Shaping a minibinder for a snake cystatin

A tryptophan sits on a strand of our target, in a site made of strands, loops and a helix. The target is the cystatin domain of a cystatin from Pseudonaja textilis, and the binder has 92 residues. All the structures and binding outcomes we discuss are computed, and none is measured.

Here is the target: GGLSPRSVTDPDVQKAAEFAVQEYNSLSTNAYYYKQLRIVEAQSQVVAGAKYYLTMELMKTKCAKATGKPKVYKEIQNCELPPKAQQEKLTCHFQVWSRPW

Here is the starting binder: MEYRAYKVELKEYEKDGKKRWKLIVTLVDENGNKITKTVPFPDKEVAELFASFAKKVAKKNLPIIPFSRRKSDDGDEPILLGTPEENKKDNN

In silico complex, binder last:
């Protein structure tokens, strides 16, 4: 079927967003972690599971990737943000496919 | 963070006697370095949706967040990440 709007507070939407943030940081070549600020919009599509379309705002943090083990979502979200004058939001559109097993 | 899709292939293969589909995406970074990501799918329709998306992004020469697949405790779960620059009004 077509795309269905989803509540950004839906647990399945939040799980997809968490995964997207972790994978974004894992794959990005940026030296710092980017944390989730908010989910701007969420939609889903049923295709042998659920495919999520997420519009998210991310923000560069003070946490450098070169120090220690890779951070997981909760650790990334605990990272401090830079001073307001240095903050720059990044809007991303993610597609996440999940089988609800 | 600045990857673009250079080449997108969708291939059928067999695993444990079952048909599977793999999306093979060659990415290029800002310096011209290429990496290849392979994302397996157990479902042809889903694989085709992601392949169509990746091909569309490649044709438009837009940035793409590389495909990723993580293992879960129950098996492989395919994941696709989208473009980071589809944001507010950078083209006005």
């Amino acid at each position: 079927g077509g795309l269905s709007p989803r509540s950004v507070t839906d647990p399945d939407v939040q799980k997809a967003a968490e995964f997207a943030v972790q994978e974004y940081n894992s794959l990005s070549t940026n030296a710092y972690y980017y944390k989730q600020l908010r989910i701007v919009e969420a939609q889903s599509q049923v295709v042998a599971g659920a495919k999520y379309y997420l519009t998210m705002e991310l923000m560069k943090t003070k946490c450098a990737k070169a120090t220690g083990k890779p951070k997981v979502y909760k650790e990334i979200q605990n990272c401090e943000l830079p001073p307001k004058a240095q903050q720059e939001k990044l809007t991303c559109h993610f597609q996440v496919w999940s089988r609800p097993w | 963070m600045e990857y673009r899709a250079y080449k997108v292939e969708l291939k059928e293969y067999e695993k444990d006697g079952k048909k599977r589909w793999k999306l093979i995406v060659t990415l290029v970074d800002e310096n011209g370095n290429k990496i290849t990501k392979t994302v397996p799918f157990p479902d042809k329709e889903v694989a085709e949706l992601f392949a169509s998306f990746a091909k569309k992004v490649a044709k438009k020469n837009l940035p793409i967040i590389p495909f990723s697949r993580r293992k879960s405790d129950d098996g492989d779960e395919p994941i696709l990440l989208g473009t980071p620059e589809e944001n507010k009004k950078d083209n006005n």

That tryptophan is the target's W97, and the binder's F41, P42, V46 and F50 gather around it. The binder's fifth strand pairs with the target's backbone at H93, while its fourth faces F19 and E23 on the target's helix. In each round we mutate the binder and compare it with the best design so far, the reference.

E45R/I79G leaves the binder weaker in the prediction. E45, in the first helix, only grazes the target's V47, and I79, in the fifth strand, lightly touches its F19, V96 and W97. The variant cannot be placed with confidence. Glycine may loosen the strand, but the charge reversal could also matter.

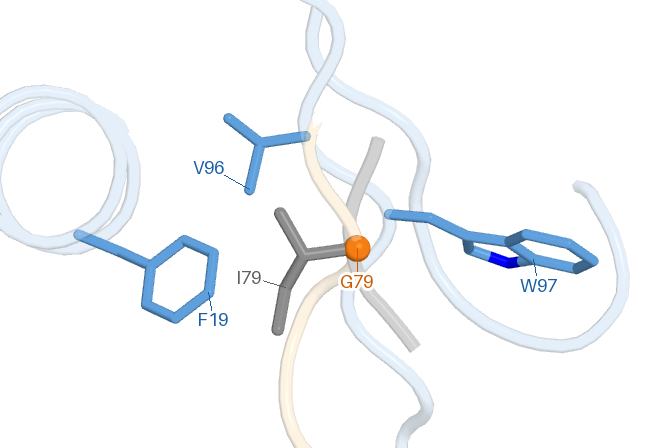
I79G near the target's F19, V96 and W97, with the old side chain gray, the new one orange and target residues blue. Only one of the repeated predictions is pictured each time, with dashes for its possible hydrogen bonds; the text counts only contacts that most of the models share.

Consider P78I/P84E. Relative to the reference, predicted affinity is greatly raised. Both fifth-strand prolines hardly reach the target. Now I78 rests on the target's F19, and E84 lies against its Y24 and L90, hydrogen bonding to Y24. Proline lacks a backbone NH and suits strands poorly, so removing the pair probably helps the strands align. This becomes the reference.

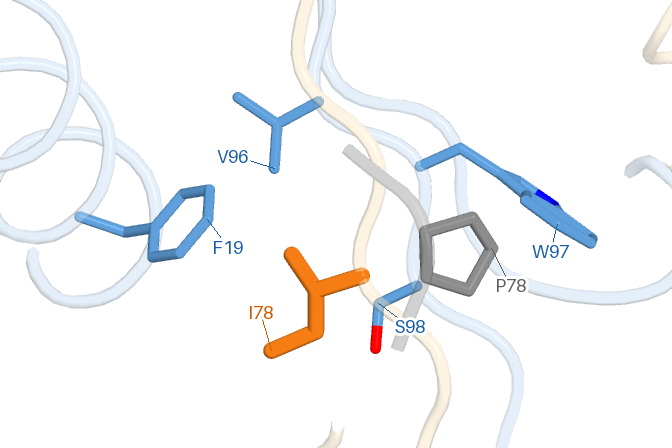
P78I with the target's F19, V96, W97 and S98.

Once F67W/L80I is introduced, the modelled binding becomes weaker. Loop position 67 only brushes the target's L27 with either ring. L80, in the fifth strand, nestles among the target's F19, A20, F94 and V96, whereas isoleucine gives up F94 and touches E23. Leucine's shape may fit this hydrophobic patch better.

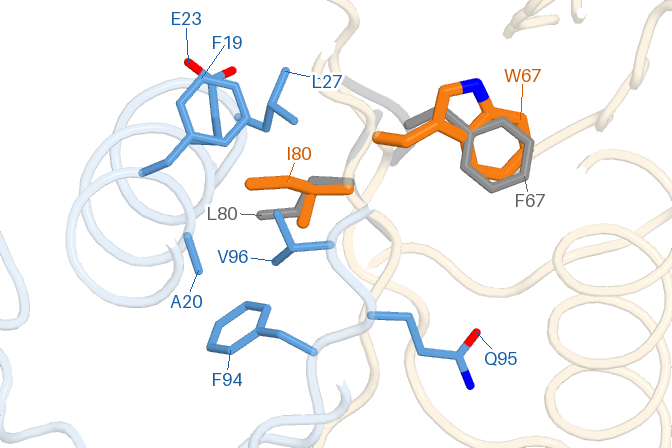
L80I/F67W with the target's F19, A20, E23, L27, F94 and V96.

R70H/E85Y leaves us with a weaker predicted binder. In the fourth strand, histidine keeps arginine's contact with the target's F19 but loses the salt bridge to E23. In the loop after the fifth strand, tyrosine loses glutamate's backbone pairing with the target's T91 and its hydrogen bond to H93. Either loss could be responsible.

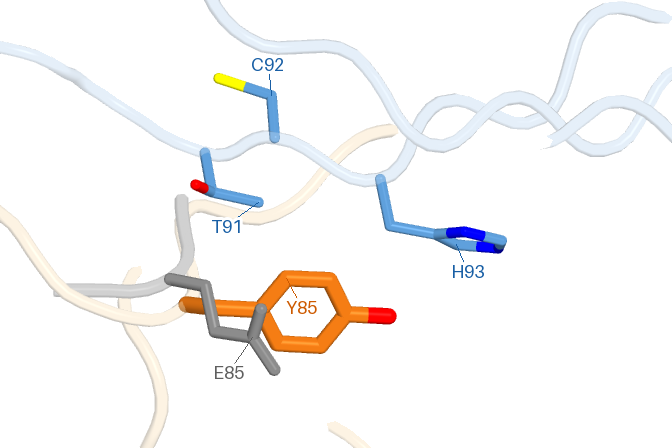
E85Y with the target's T91, C92 and H93.

Take I79V/E84L. Predicted affinity is neither raised nor lowered appreciably. Valine, another good strand former, preserves the backbone pairing and side-chain contact with the target's W97. L84 trades the hydrogen bond to the target's Y24 for contact with C92, and still touches L90, so that bond seems dispensable. The reference stays.

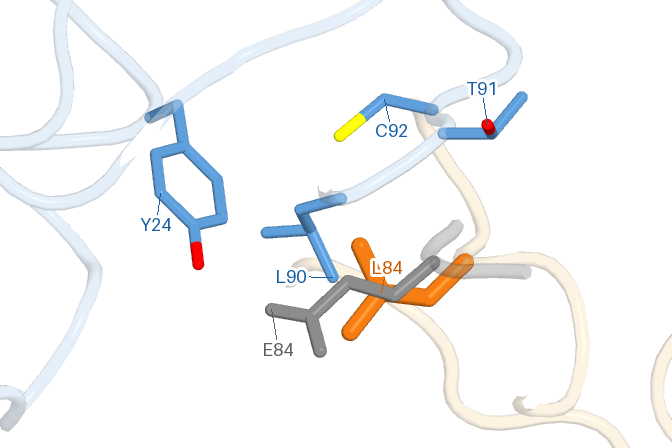
E84L with the target's Y24, L90, T91 and C92.

With T83A/E85D introduced, the binder is predicted to become tighter. Alanine, in the fifth strand, keeps the backbone pairing with the target's H93 while shedding threonine's side-chain contact. Aspartate keeps glutamate's bonds to the target's T91 and H93. The contacts don't explain the gain, though a shorter acid may cost less to hold still. We carry both forward.

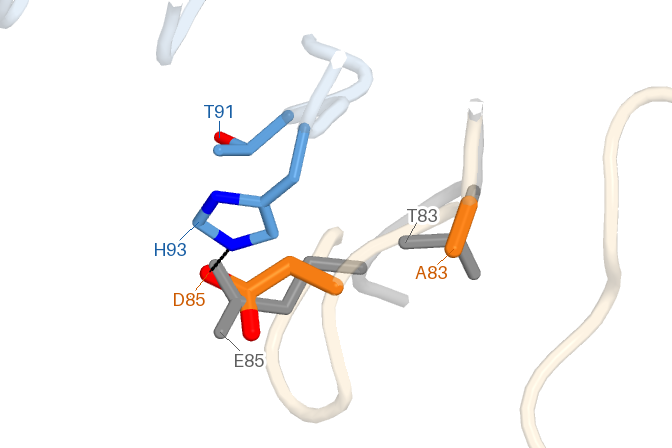
T83A/E85D with the target's T91 and H93.

D43W/D85N leaves the binder far weaker in the model. Loop position 43 touches the target's A48 before and after. Asparagine at 85, however, loses aspartate's hold on the target's T91 and H93. Since the two are so alike in shape, the charge may matter, although the new tryptophan could share the blame.

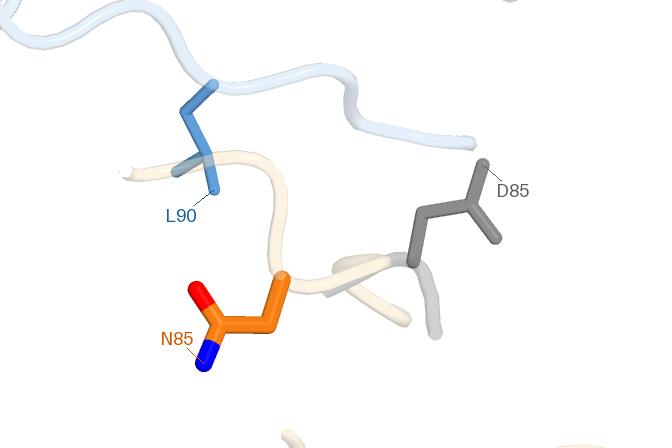
D85N with the target's L90, the old binder laid onto the new pose.

Consider M1F/D74L/D76A. Computed affinity is sharply lowered. The binder's terminal M1 contacts the target's T29, and D74, in a loop, skims its W101. D76, in the fifth strand, lies against the target's R99 and P100 and hydrogen bonds to the backbone of W101. The variant has no reliable binding pose, so the cause stays open.

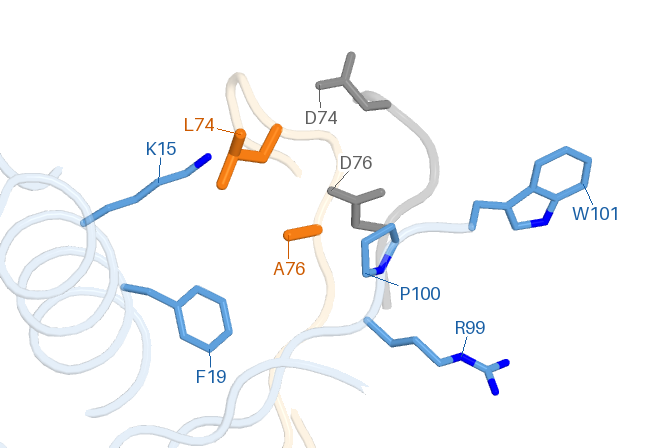
D74L/D76A laid onto the earlier design's pose, with the target's R99, P100 and W101.

Once S68Y/A83Q is introduced, predicted binding becomes much weaker. S68, in the fourth strand, hydrogen bonds to the target's E23, and A83 pairs with its H93. Both replacements are larger and might crowd the interface, but the model settles on no trustworthy arrangement in which to check.

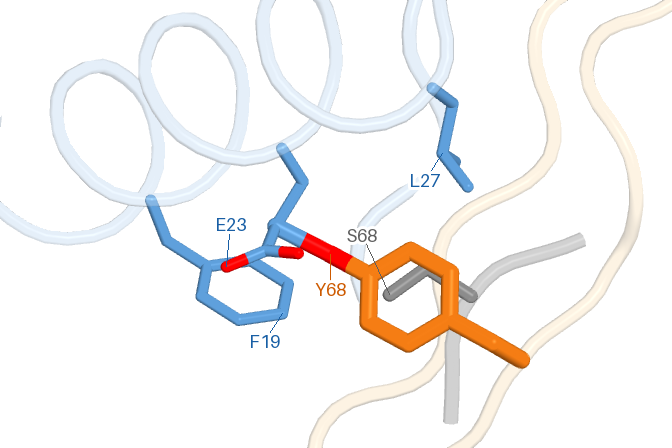
S68Y with the target's F19, E23 and L27.

P40S/D76G leaves the binder stronger, by prediction. Position 40, in the third strand, makes no lasting contact either way. Glycine largely gives up D76's contacts, but the neighboring E77 gains a salt bridge to the target's R99, and I78 reaches its S98. Perhaps glycine permits a backbone adjustment that aspartate and alanine don't. This is our new reference.

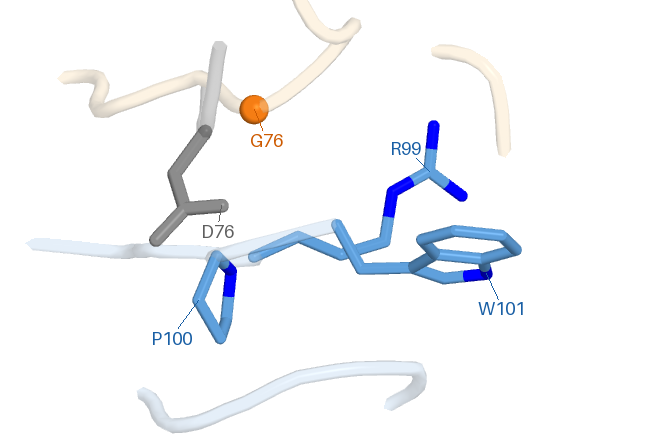
D76G with the target's R99, P100 and W101.

Take P66G/F67P/D90K. Relative to the reference, modelled affinity is raised. These loop positions at most graze the target's L27, before or after. Elsewhere, the binder's F41 and F53 gain contacts with the target's W97 and H93 respectively, although its R20 comes near the like-charged R99. The benefit looks indirect, perhaps through loop shape, and we keep all three.

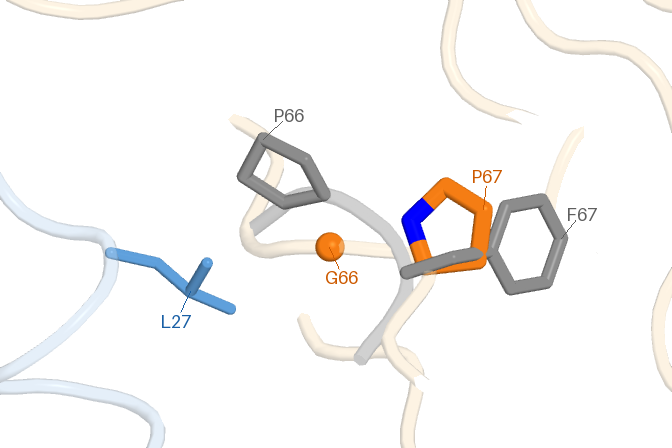
P66G/F67P with the target's L27.

When I78M/L81H is introduced, the binder is predicted to become far weaker. Methionine still touches the target's F19 and S98. H81, also in the fifth strand, keeps its backbone pairing with the target's Q95 and even adds a hydrogen bond. Yet the binder's F53 loses H93, and its R70 loses close packing against E23, suggesting a small, costly shift in fit.

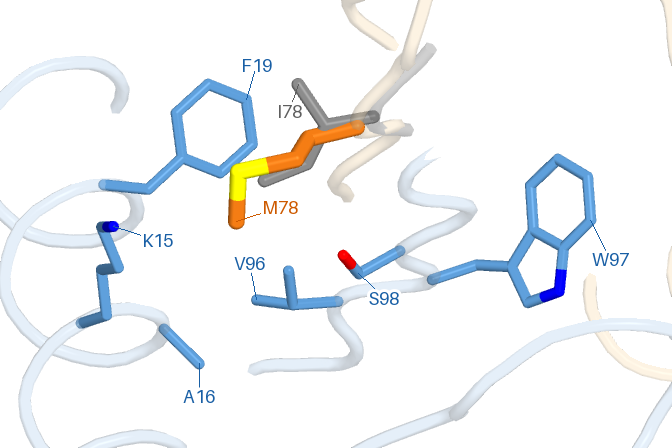
I78M with the target's F19, V96, W97 and S98.

F50E/R70F/I78M leaves a much weaker binder in the prediction. F50, in the first helix, lies against the target's K51, Q95 and W97, where glutamate would put a charge in place of a ring. Phenylalanine at 70 cannot reproduce arginine's bonds to the target's E23 and S26, and methionine again displaces I78 from beside F19. No dependable pose emerges to separate these effects.

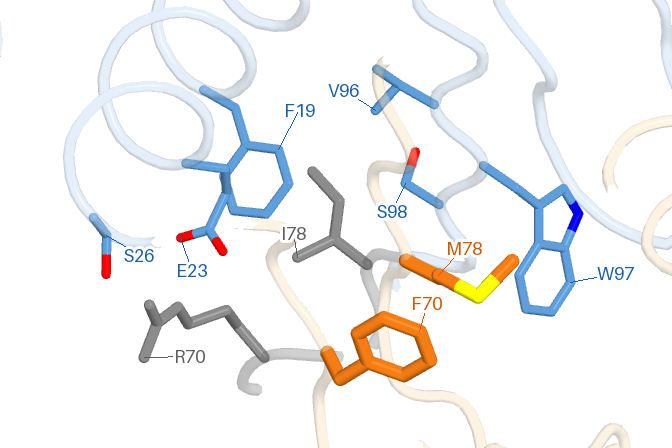
R70F/I78M laid onto the earlier design's pose, with the target's F19, E23, S26 and S98.

Consider A83S/E84M. Predicted affinity is about unchanged. Serine keeps the backbone pairing with the target's H93, and methionine keeps the contact with L90 while adding Y24. Apparently position 83 accepts another small residue, and position 84 accepts several kinds of side chain. We keep the reference.

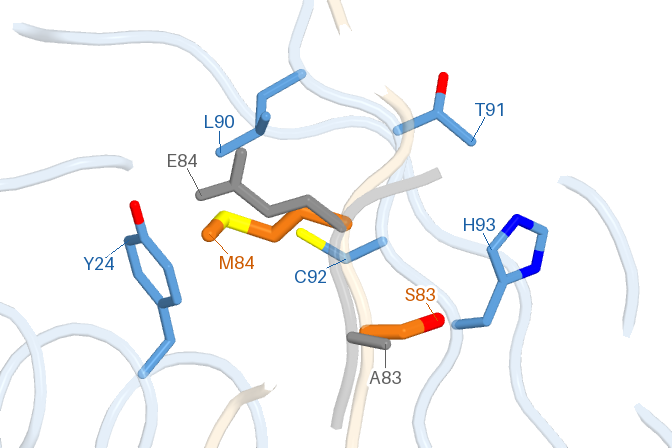
A83S/E84M with the target's Y24, L90 and H93.

Once A83W/D85L is introduced, the computed binding becomes far weaker. W83 loses the backbone pairing with the target's H93. L85 touches the target's C92 but abandons the bonds to T91 and H93. Bulk at one position and the missing acid at the other plausibly peel this end of the strand away.

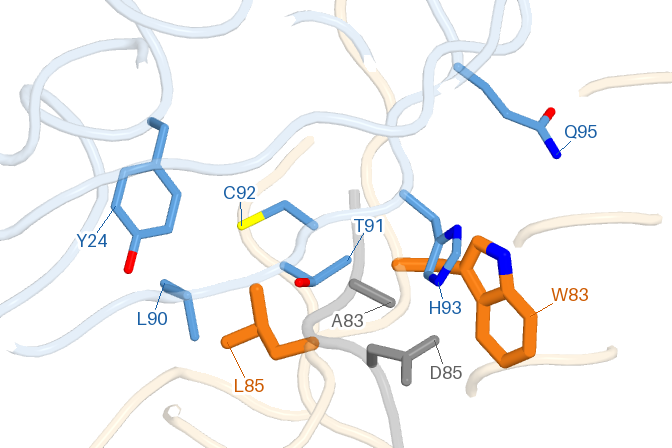
A83W/D85L with the target's T91, C92 and H93.

M1H/E45W/A83L leaves the binder weaker, as modelled. Positions 1 and 45 keep their respective contacts with the target's T29 and V47. L83 retains its backbone pairing and leans on the target's H93, while the binder's F53 loses that same histidine. Competition for space is one reading, though the contacts don't settle it.

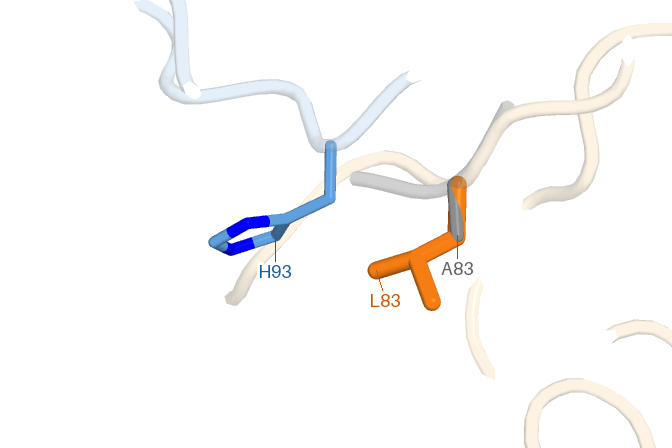
A83L with the target's H93.

Take F50W/F53E. Relative to the reference, predicted affinity is greatly lowered. Tryptophan keeps the contacts with the target's K51, Q95 and W97. E53, in the same helix, hydrogen bonds to the target's Q95 but loses H93. The binder's P42 and D43 also slip off W97 and A48, so the larger ring or the new charge may disturb how the helix sits.

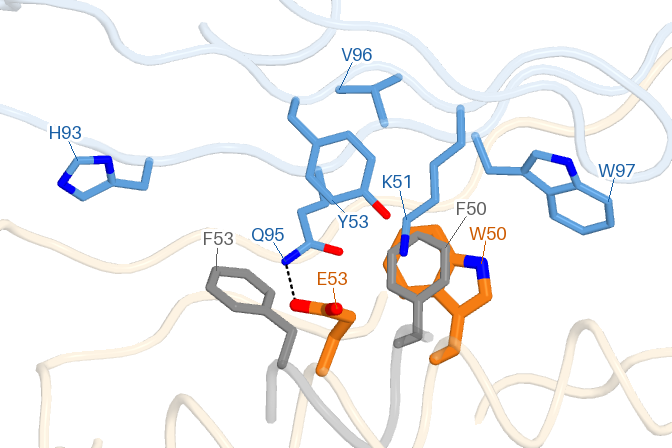
F50W/F53E with the target's K51, H93, Q95 and W97.

The best design overall carries P40S/P66G/F67P/D76G/P78I/T83A/P84E/E85D/D90K. It is predicted to bind far better than the start, with a confidently modelled interface.

Here is its sequence: MEYRAYKVELKEYEKDGKKRWKLIVTLVDENGNKITKTVSFPDKEVAELFASFAKKVAKKNLPIIGPSRRKSDDGGEIILLGAEDENKKKNN

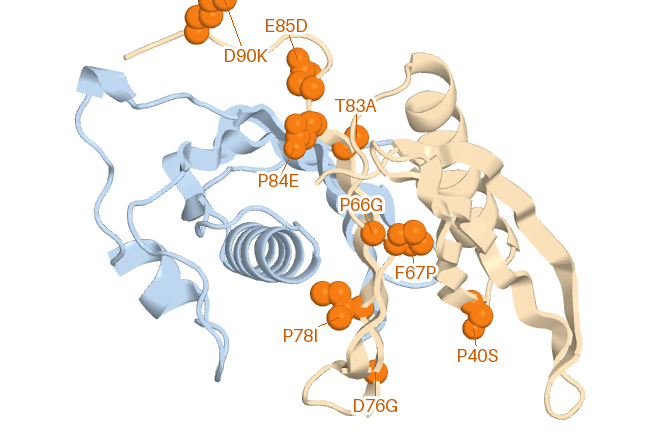
The final complex, with the target pale blue, the binder pale orange and side chains that differ from the start as orange spheres.

So what does this target want? Remembering that the mutations always came in groups, we can say that the predictions favor a proline-free binder strand, with positions 77, 79, 81, 83 and 85 pairing through the backbone with the target's R99, W97, Q95, H93 and T91. Along it, they favor glycine at 76, isoleucine at 78 and leucine at 80 against the target's F19, and isoleucine or valine at 79. Position 83 does best small, position 84 is permissive, and 85 does best with an acid beside the target's H93.

On either side of that strand, the predictions favor the binder's S68 and R70 facing the target's E23, and phenylalanines at 50 and 53 covering its W97, Q95 and H93. They argue against bulk at 68 or 83, methionine at 78, glycine at 79, new charges at 50 or 53, and giving up the charges at 70 and 85.